# Substitutions in a minibinder against a bacterial HTH cro/C1-type protein

The starting design is an 81-residue helical minibinder for which the prediction finds no reliable position on the target. That target is a bacterial HTH cro/C1-type domain-containing protein, possibly represented here by a single domain. All structures are predicted, and every binding outcome is inferred from them without measurement.

Target sequence: MITELNNKQQSKADKELAAYRLRQARIDAGYPTANHASVSFGWSIKTYLQHEEAKRPFNAETALKYSKAFKVSSVWLLGGNADV

Starting design: MVENLSEEEKKLYINDLKIMVEYAYKKYGKKKPESFDFSTEEGVKKSKEIFIKDFGPKDLGKQFKIYEEYFDIVIEILKNQ

A model of the two together, with the target as the first chain:
């Protein structure tokens, strides 16, 4: 019971950390708006915004896609301790 | 065609273009002319002509085509208003 609640709290925090890091990576890469980045790379703006607004977590495959676009570690995007 | 864009998405494109143009002028140290107008079809067409005079592929690289596409999308959005 307590472990399940803590896991849900950690999962929410992980999703929000990933969204925060994604937004910062986008801006640092020179894309001042989310739609600008999405059009530049051919991504769905609706899906991208769900990830950047922490409405939906993104998996490792998606993190790799974003990491290549924004020149950051995919592990770091997902909340890891890697240097960006 | 803009026919597949929601009203929310149309507003997103217009606002993004404003931000992208401001960003480009700031990044490359150029003074943005005061004649930019993103409120009407004709205003955005004229703004596009100004932007292309100030920035070309040599300045923006692959992003030049993205900026052109954004201008064209916003022109079409405003044409249908």
């Amino acid at each position: 019971m307590i472990t399940e609640l803590n896991n849900k709290q950690q999962s929410k925090a992980d999703k929000e950390l990933a969204a925060y890091r994604l937004r910062q990576a986008r801006i640092d890469a020179g894309y001042p708006t989310a739609n600008h980045a999405s059009v530049s790379f051919g991504w769905s703006i609706k899906t991208y915004l769900q990830h950047e607004e922490a409405k939906r977590p993104f998996n490792a495959e998606t993190a790799l896609k974003y990491s290549k676009a924004f020149k950051v570690s995919s592990v770091w995007l997902l909340g890891g301790n890697a240097d960006v | 065609m803009v026919e597949n864009l929601s009203e929310e998405e149309k507003k997103l494109y217009i606002n993004d273009l404003k931000i992208m143009v401001e960003y480009a002028y700031k990044k490359y140290g150029k003074k943005k002319p005061e004649s930019f107008d993103f409120s009407t079809e004709e205003g955005v067409k004229k703004s596009k002509e100004i932007f292309i005079k100030d920035f070309g592929p040599k300045d923006l690289g692959k992003q030049f085509k993205i900026y052109e596409e954004y201008f064209d999308i916003v022109i079409e959005i405003l044409k249908n208003q």

Each design is compared with the parent sequence, the best one so far. All substitutions are in the binder, and residues of the target are identified as such.

## Design 1: M20H

M20H replaces a flexible, nonpolar methionine in helix 1 with a polar ring. With the parent's placement uncertain, M20 has no assignable contacts. The design is predicted to bind more weakly. It also lacks a dependable pose, so contacts cannot explain the result.

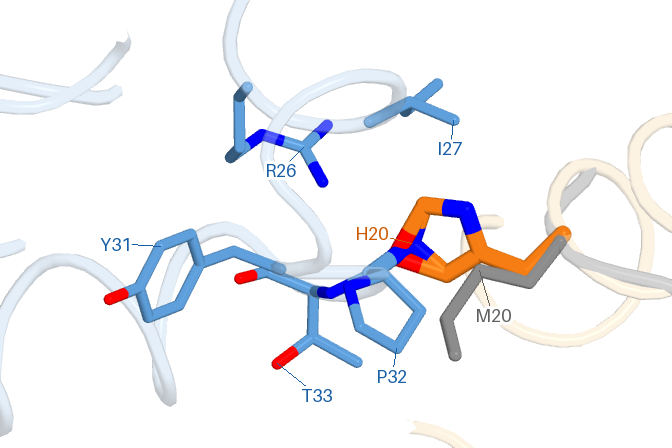
M20H with target R26, I27, Y31, P32 and T33, the old binder overlaid on the new pose (old side chain gray, new one orange, target residues blue). The close-ups each come from a single predicted structure, whose polar contacts are dashed; the text counts only contacts that most of the models share.

## Design 2: D16G

D16G removes a helix 1 carboxylate that has no established partner. The substitution is computed to be unfavorable, and the binder remains unplaced. Glycine tends to destabilize helices, which may contribute.

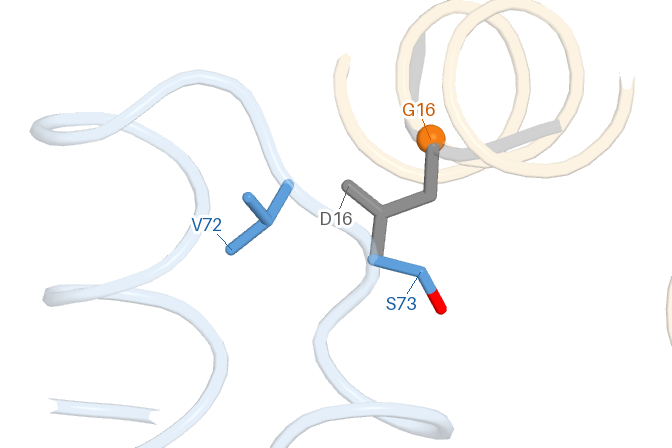
D16G with target V72 and S73, the old binder overlaid on the new pose.

## Design 3: Y13N

Y13N exchanges a helix 1 tyrosine, whose contacts are unknown, for a small amide. This is predicted to diminish binding. No clear interface emerges, though the loss of aromatic surface is a possible cause.

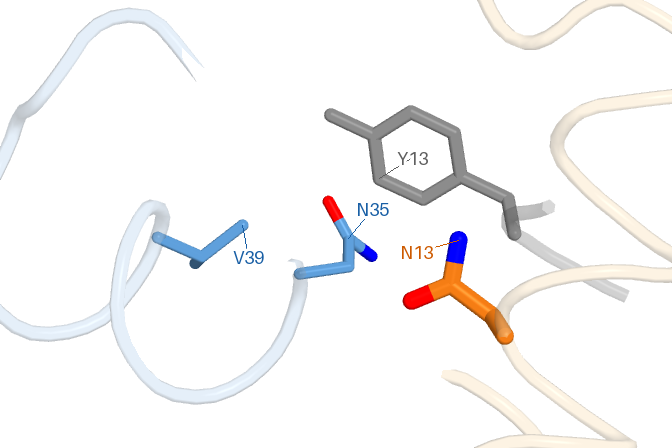
Y13N with target N35 and V39.

## Design 4: Q63M

In helix 3, Q63M swaps a glutamine with no defined contacts for a nonpolar side chain of similar length. The design is expected to be a weaker binder. Its position is still unresolved, so the decline cannot be traced to a lost hydrogen bond.

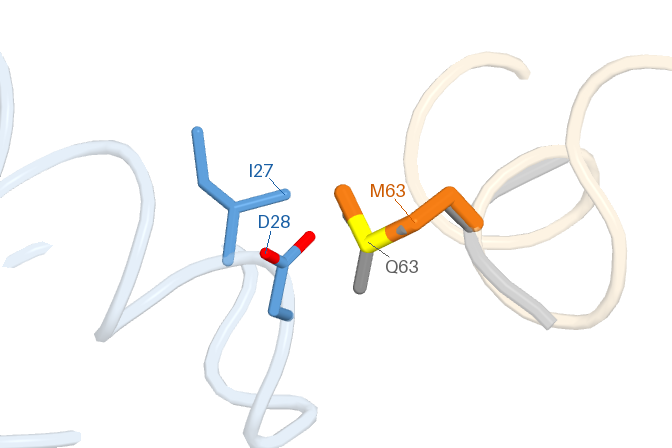
Q63M with target I27 and D28, the old binder overlaid on the new pose.

## Design 5: Q63R

Q63R gives the same glutamine's position a longer, positively charged side chain. The substitution is predicted to impair binding, again without a trustworthy pose. Neither a nonpolar nor a cationic replacement helps here, and the parent sequence keeps Q63.

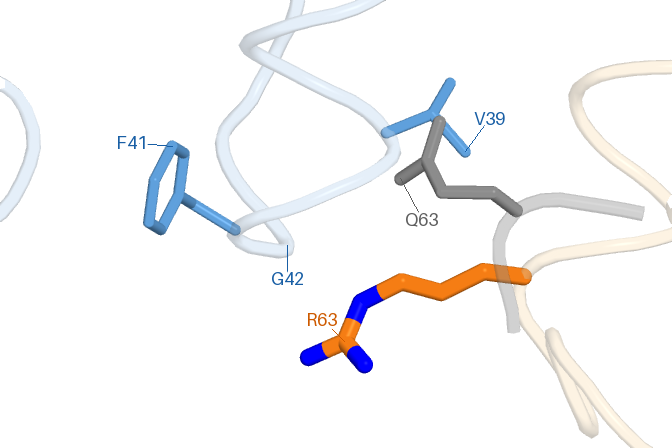
Q63R with target V39, F41 and G42, the old binder overlaid on the new pose.

## Design 6: M20A

M20A trims the helix 1 methionine, still without known partners, to a methyl group. Weaker binding is predicted, and the placement stays uncertain. Alanine suits helices well, so lost side-chain bulk is a likelier cause than a disrupted backbone.

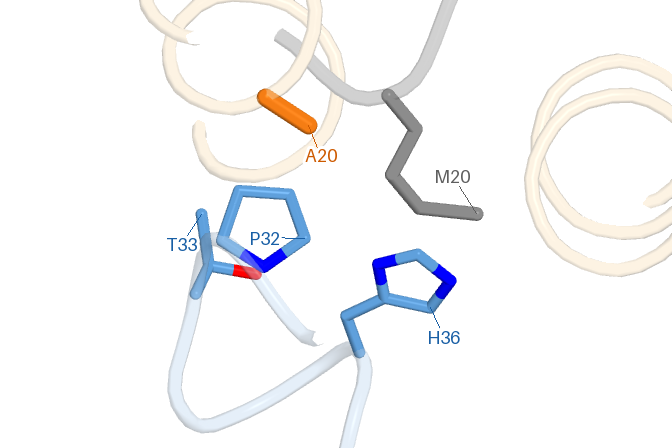
M20A with target P32, T33 and H36.

## Design 7: Y67R

Y67R puts a positive charge in place of a helix 3 tyrosine with no assignable contacts. The change is computed to be unfavorable. The model is too uncertain to show what arginine touches or why it fares worse.

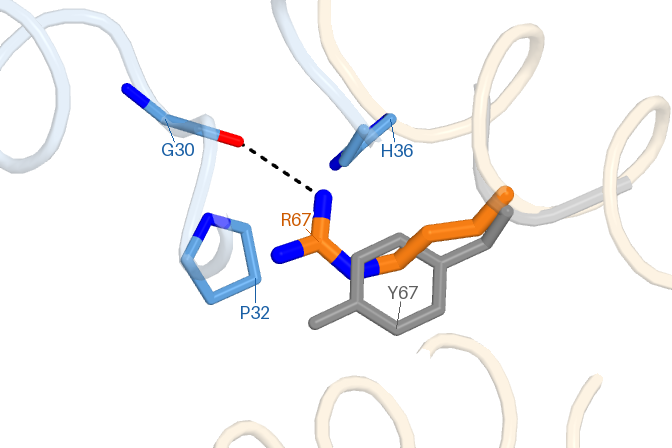
Y67R with target G30, P32 and H36, the old binder overlaid on the new pose.

## Design 8: M20Y

M20Y introduces a large aromatic ring at the methionine, whose contacts remain undefined. This design is predicted to bind more weakly and gains no settled pose. Histidine, alanine and tyrosine all fall short, suggesting that methionine's combination of length and flexibility may matter.

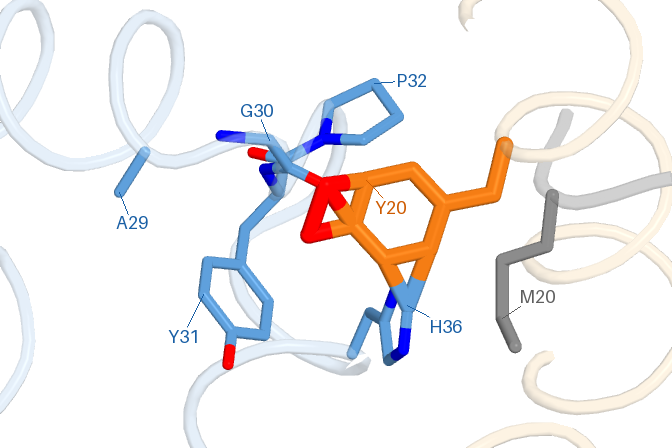
M20Y with target A29, G30, Y31, P32 and H36.

## Design 9: Y67K

Y67K replaces the helix 3 tyrosine, also without known partners, with a flexible lysine. The substitution is predicted to diminish binding, and the interface remains undefined. Both cationic replacements remove a ring that might support the binder's own packing.

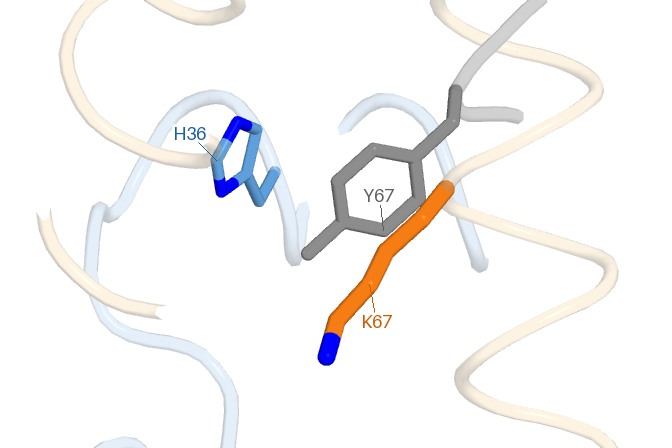
Y67K with target H36.

## Design 10: Y23I

Y23I changes a helix 1 tyrosine with no established contacts to a branched aliphatic residue. A weaker binder is expected. Without a credible placement there is no structural explanation, and the starting design remains the parent sequence.

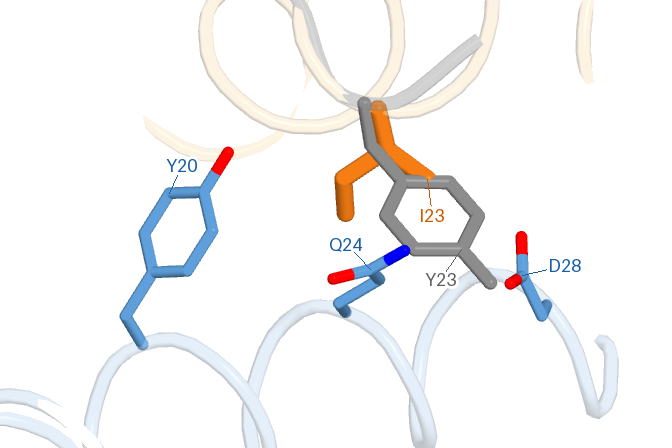
Y23I with target Y20, Q24 and D28, the old binder overlaid on the new pose.

## Design 11: Y70F

Y70F removes only the hydroxyl from a helix 3 tyrosine whose contacts are undetermined. The substitution is predicted to improve binding and is carried forward. The binder now adopts a well-defined pose, with F70 resting against target N35, H36 and V39 on one helix. A plain ring probably fits this patch without the cost of burying a polar group.

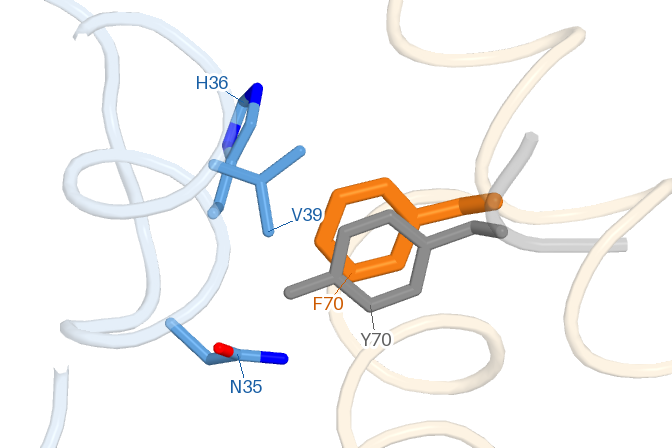
Y70F with target N35, H36 and V39.

## Design 12: E69F

E69F replaces the neighboring glutamate in helix 3, which only grazes target V39. The design is predicted to bind more tightly and becomes the parent sequence. F69 makes fuller contact with V39. A valine offers a carboxylate no polar partner, so covering it with a hydrophobic ring is the likely source of the gain.

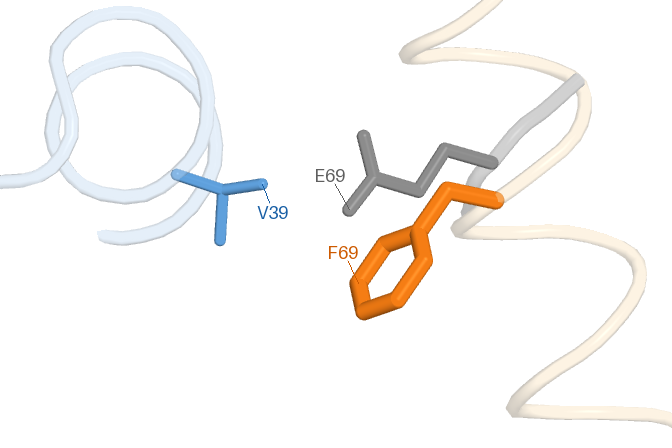
E69F with target V39.

## Design 13: D16Q

D16Q lengthens and neutralizes the helix 1 aspartate, which in the parent hydrogen-bonds to target T33 and N35 and lies against T33. The design is expected to be a much weaker binder, and the defined pose is lost. The short carboxylate appears to anchor the binder where a target loop enters a helix. Glutamine may have the wrong reach or charge for this role, and glycine, tried earlier, has no side chain to fill it.

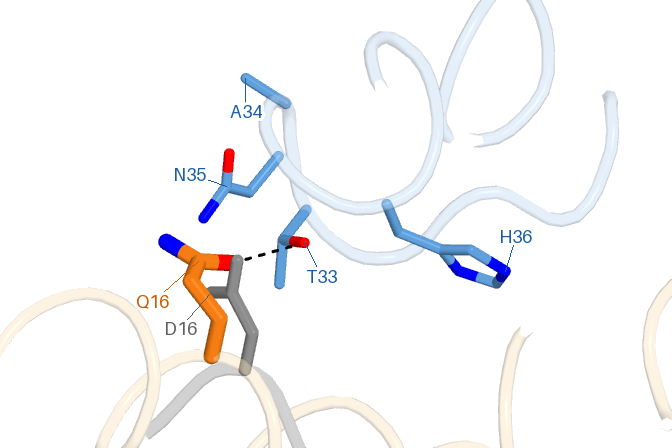
D16Q with target T33, A34, N35 and H36.

## Design 14: Y13W

Y13W enlarges the helix 1 aromatic residue that leans on target N35. The substitution is predicted to boost binding and is retained. W13 reaches target V39 and I45, while binder L12 loses its contact with N35. The broader indole probably gains by covering these nonpolar side chains, consistent with the poorer prediction for the small, polar asparagine.

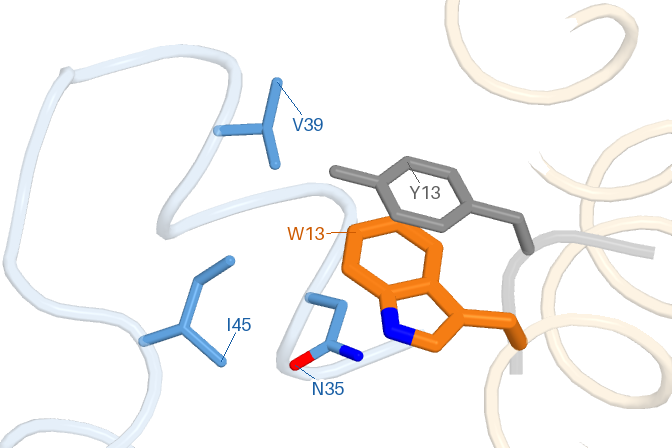
Y13W with target N35, V39 and I45.

## Design 15: W13Y and F70Y

W13Y and F70Y restore both original tyrosines while keeping F69. In the parent, W13 contacts target V39 and I45, and F70 contacts target N35, H36 and V39. The pair is computed to be strongly unfavorable, so the parent sequence stands.

Y13 only brushes target N35 and V39. Y70 still meets target H36 and V39, and it hydrogen-bonds to N35 and to the backbone of N35 and H36. Binder L12 regains target N35, but binder Q63 and I66 lose their packing against target H36 and V39, respectively. The new hydrogen bonds apparently do not repay the lost packing. Designs 11 and 14 suggest that both reversions contribute, though their shares cannot be separated here.

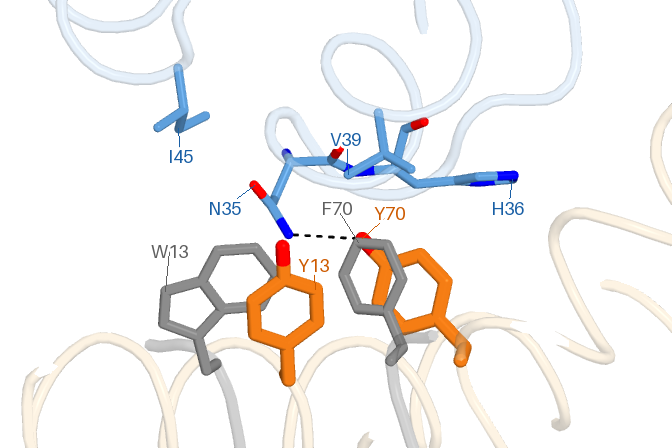
W13Y and F70Y with target N35, H36, V39 and I45.

## Design 16: L12Q and V74A

L12Q makes a helix 1 residue polar, and V74A shortens one in helix 3. L12 has marginal contact with target N35 and L49, and V74 has no persistent contact. Together the substitutions are predicted to improve binding, and both are carried forward. Q12 skims target N35, A74 stays clear of the target, and binder D16 loses its hydrogen bond to target T33. These contacts do not explain the gain, and neither substitution can be credited alone.

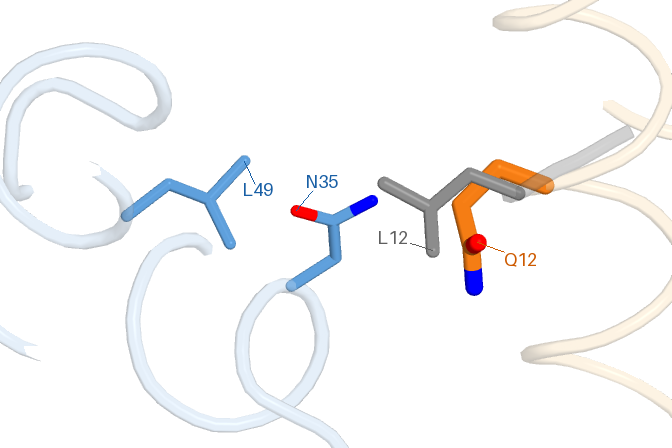
L12Q with target N35 and L49.

## Design 17: K31P

K31P places a rigid proline in a binder loop, replacing a lysine that makes no lasting contact with the target. Predicted binding is essentially unchanged, and the parent sequence is kept. P31 also stays off the interface, which probably explains the neutral result.

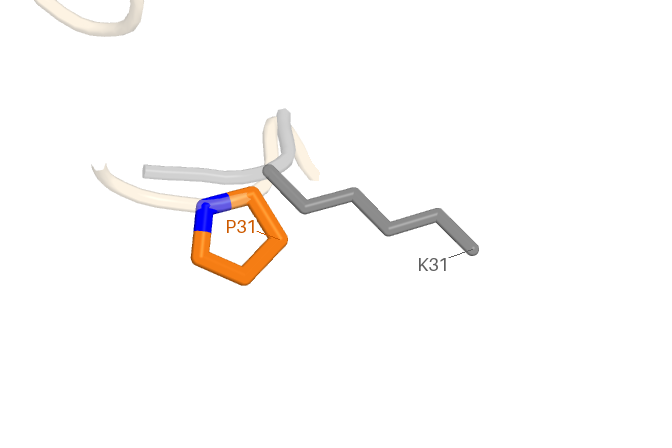
K31P, with no target residue close enough to be drawn.

## The best design

Design 16 is the best overall, combining L12Q, Y13W, E69F, Y70F and V74A. It is predicted to bind much more tightly than the starting design, through a confidently modelled interface formed by helices 1 and 3.

Final sequence: MVENLSEEEKKQWINDLKIMVEYAYKKYGKKKPESFDFSTEEGVKKSKEIFIKDFGPKDLGKQFKIYEFFFDIAIEILKNQ

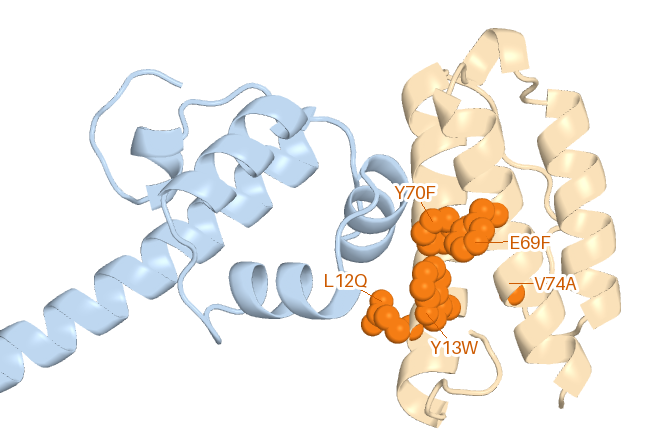
The final complex, with the target pale blue, the binder pale orange and side chains that differ from the start shown as orange spheres.

## What this target wants from a binder

The predictions favor hydrophobic cover centered on target V39. Binder F70 spans target N35, H36 and V39, while F69 and I66 add packing on V39, with I66 also meeting S40. A large aromatic residue at binder position 13, tryptophan among those tried, covers target N35, V39 and I45.

Polar anchors accompany this packing. The predictions favor a short aspartate at binder position 16, which lies against target T33 and hydrogen-bonds to N35. Binder Q63 hydrogen-bonds to target H36 and S40. Along helix 1, M20 meets target H36, I19 meets the target loop at P32 and T33, and Y23 meets it at G30 and P32.

The predictions most clearly disfavor glutamine at binder position 16 and the paired return to tyrosine at 13 and 70. They also prefer a nonpolar ring to glutamate at 69. The replacements tried for M20, Y23, Q63 and Y67 are disfavored too, but that evidence comes from designs with uncertain poses and is less secure.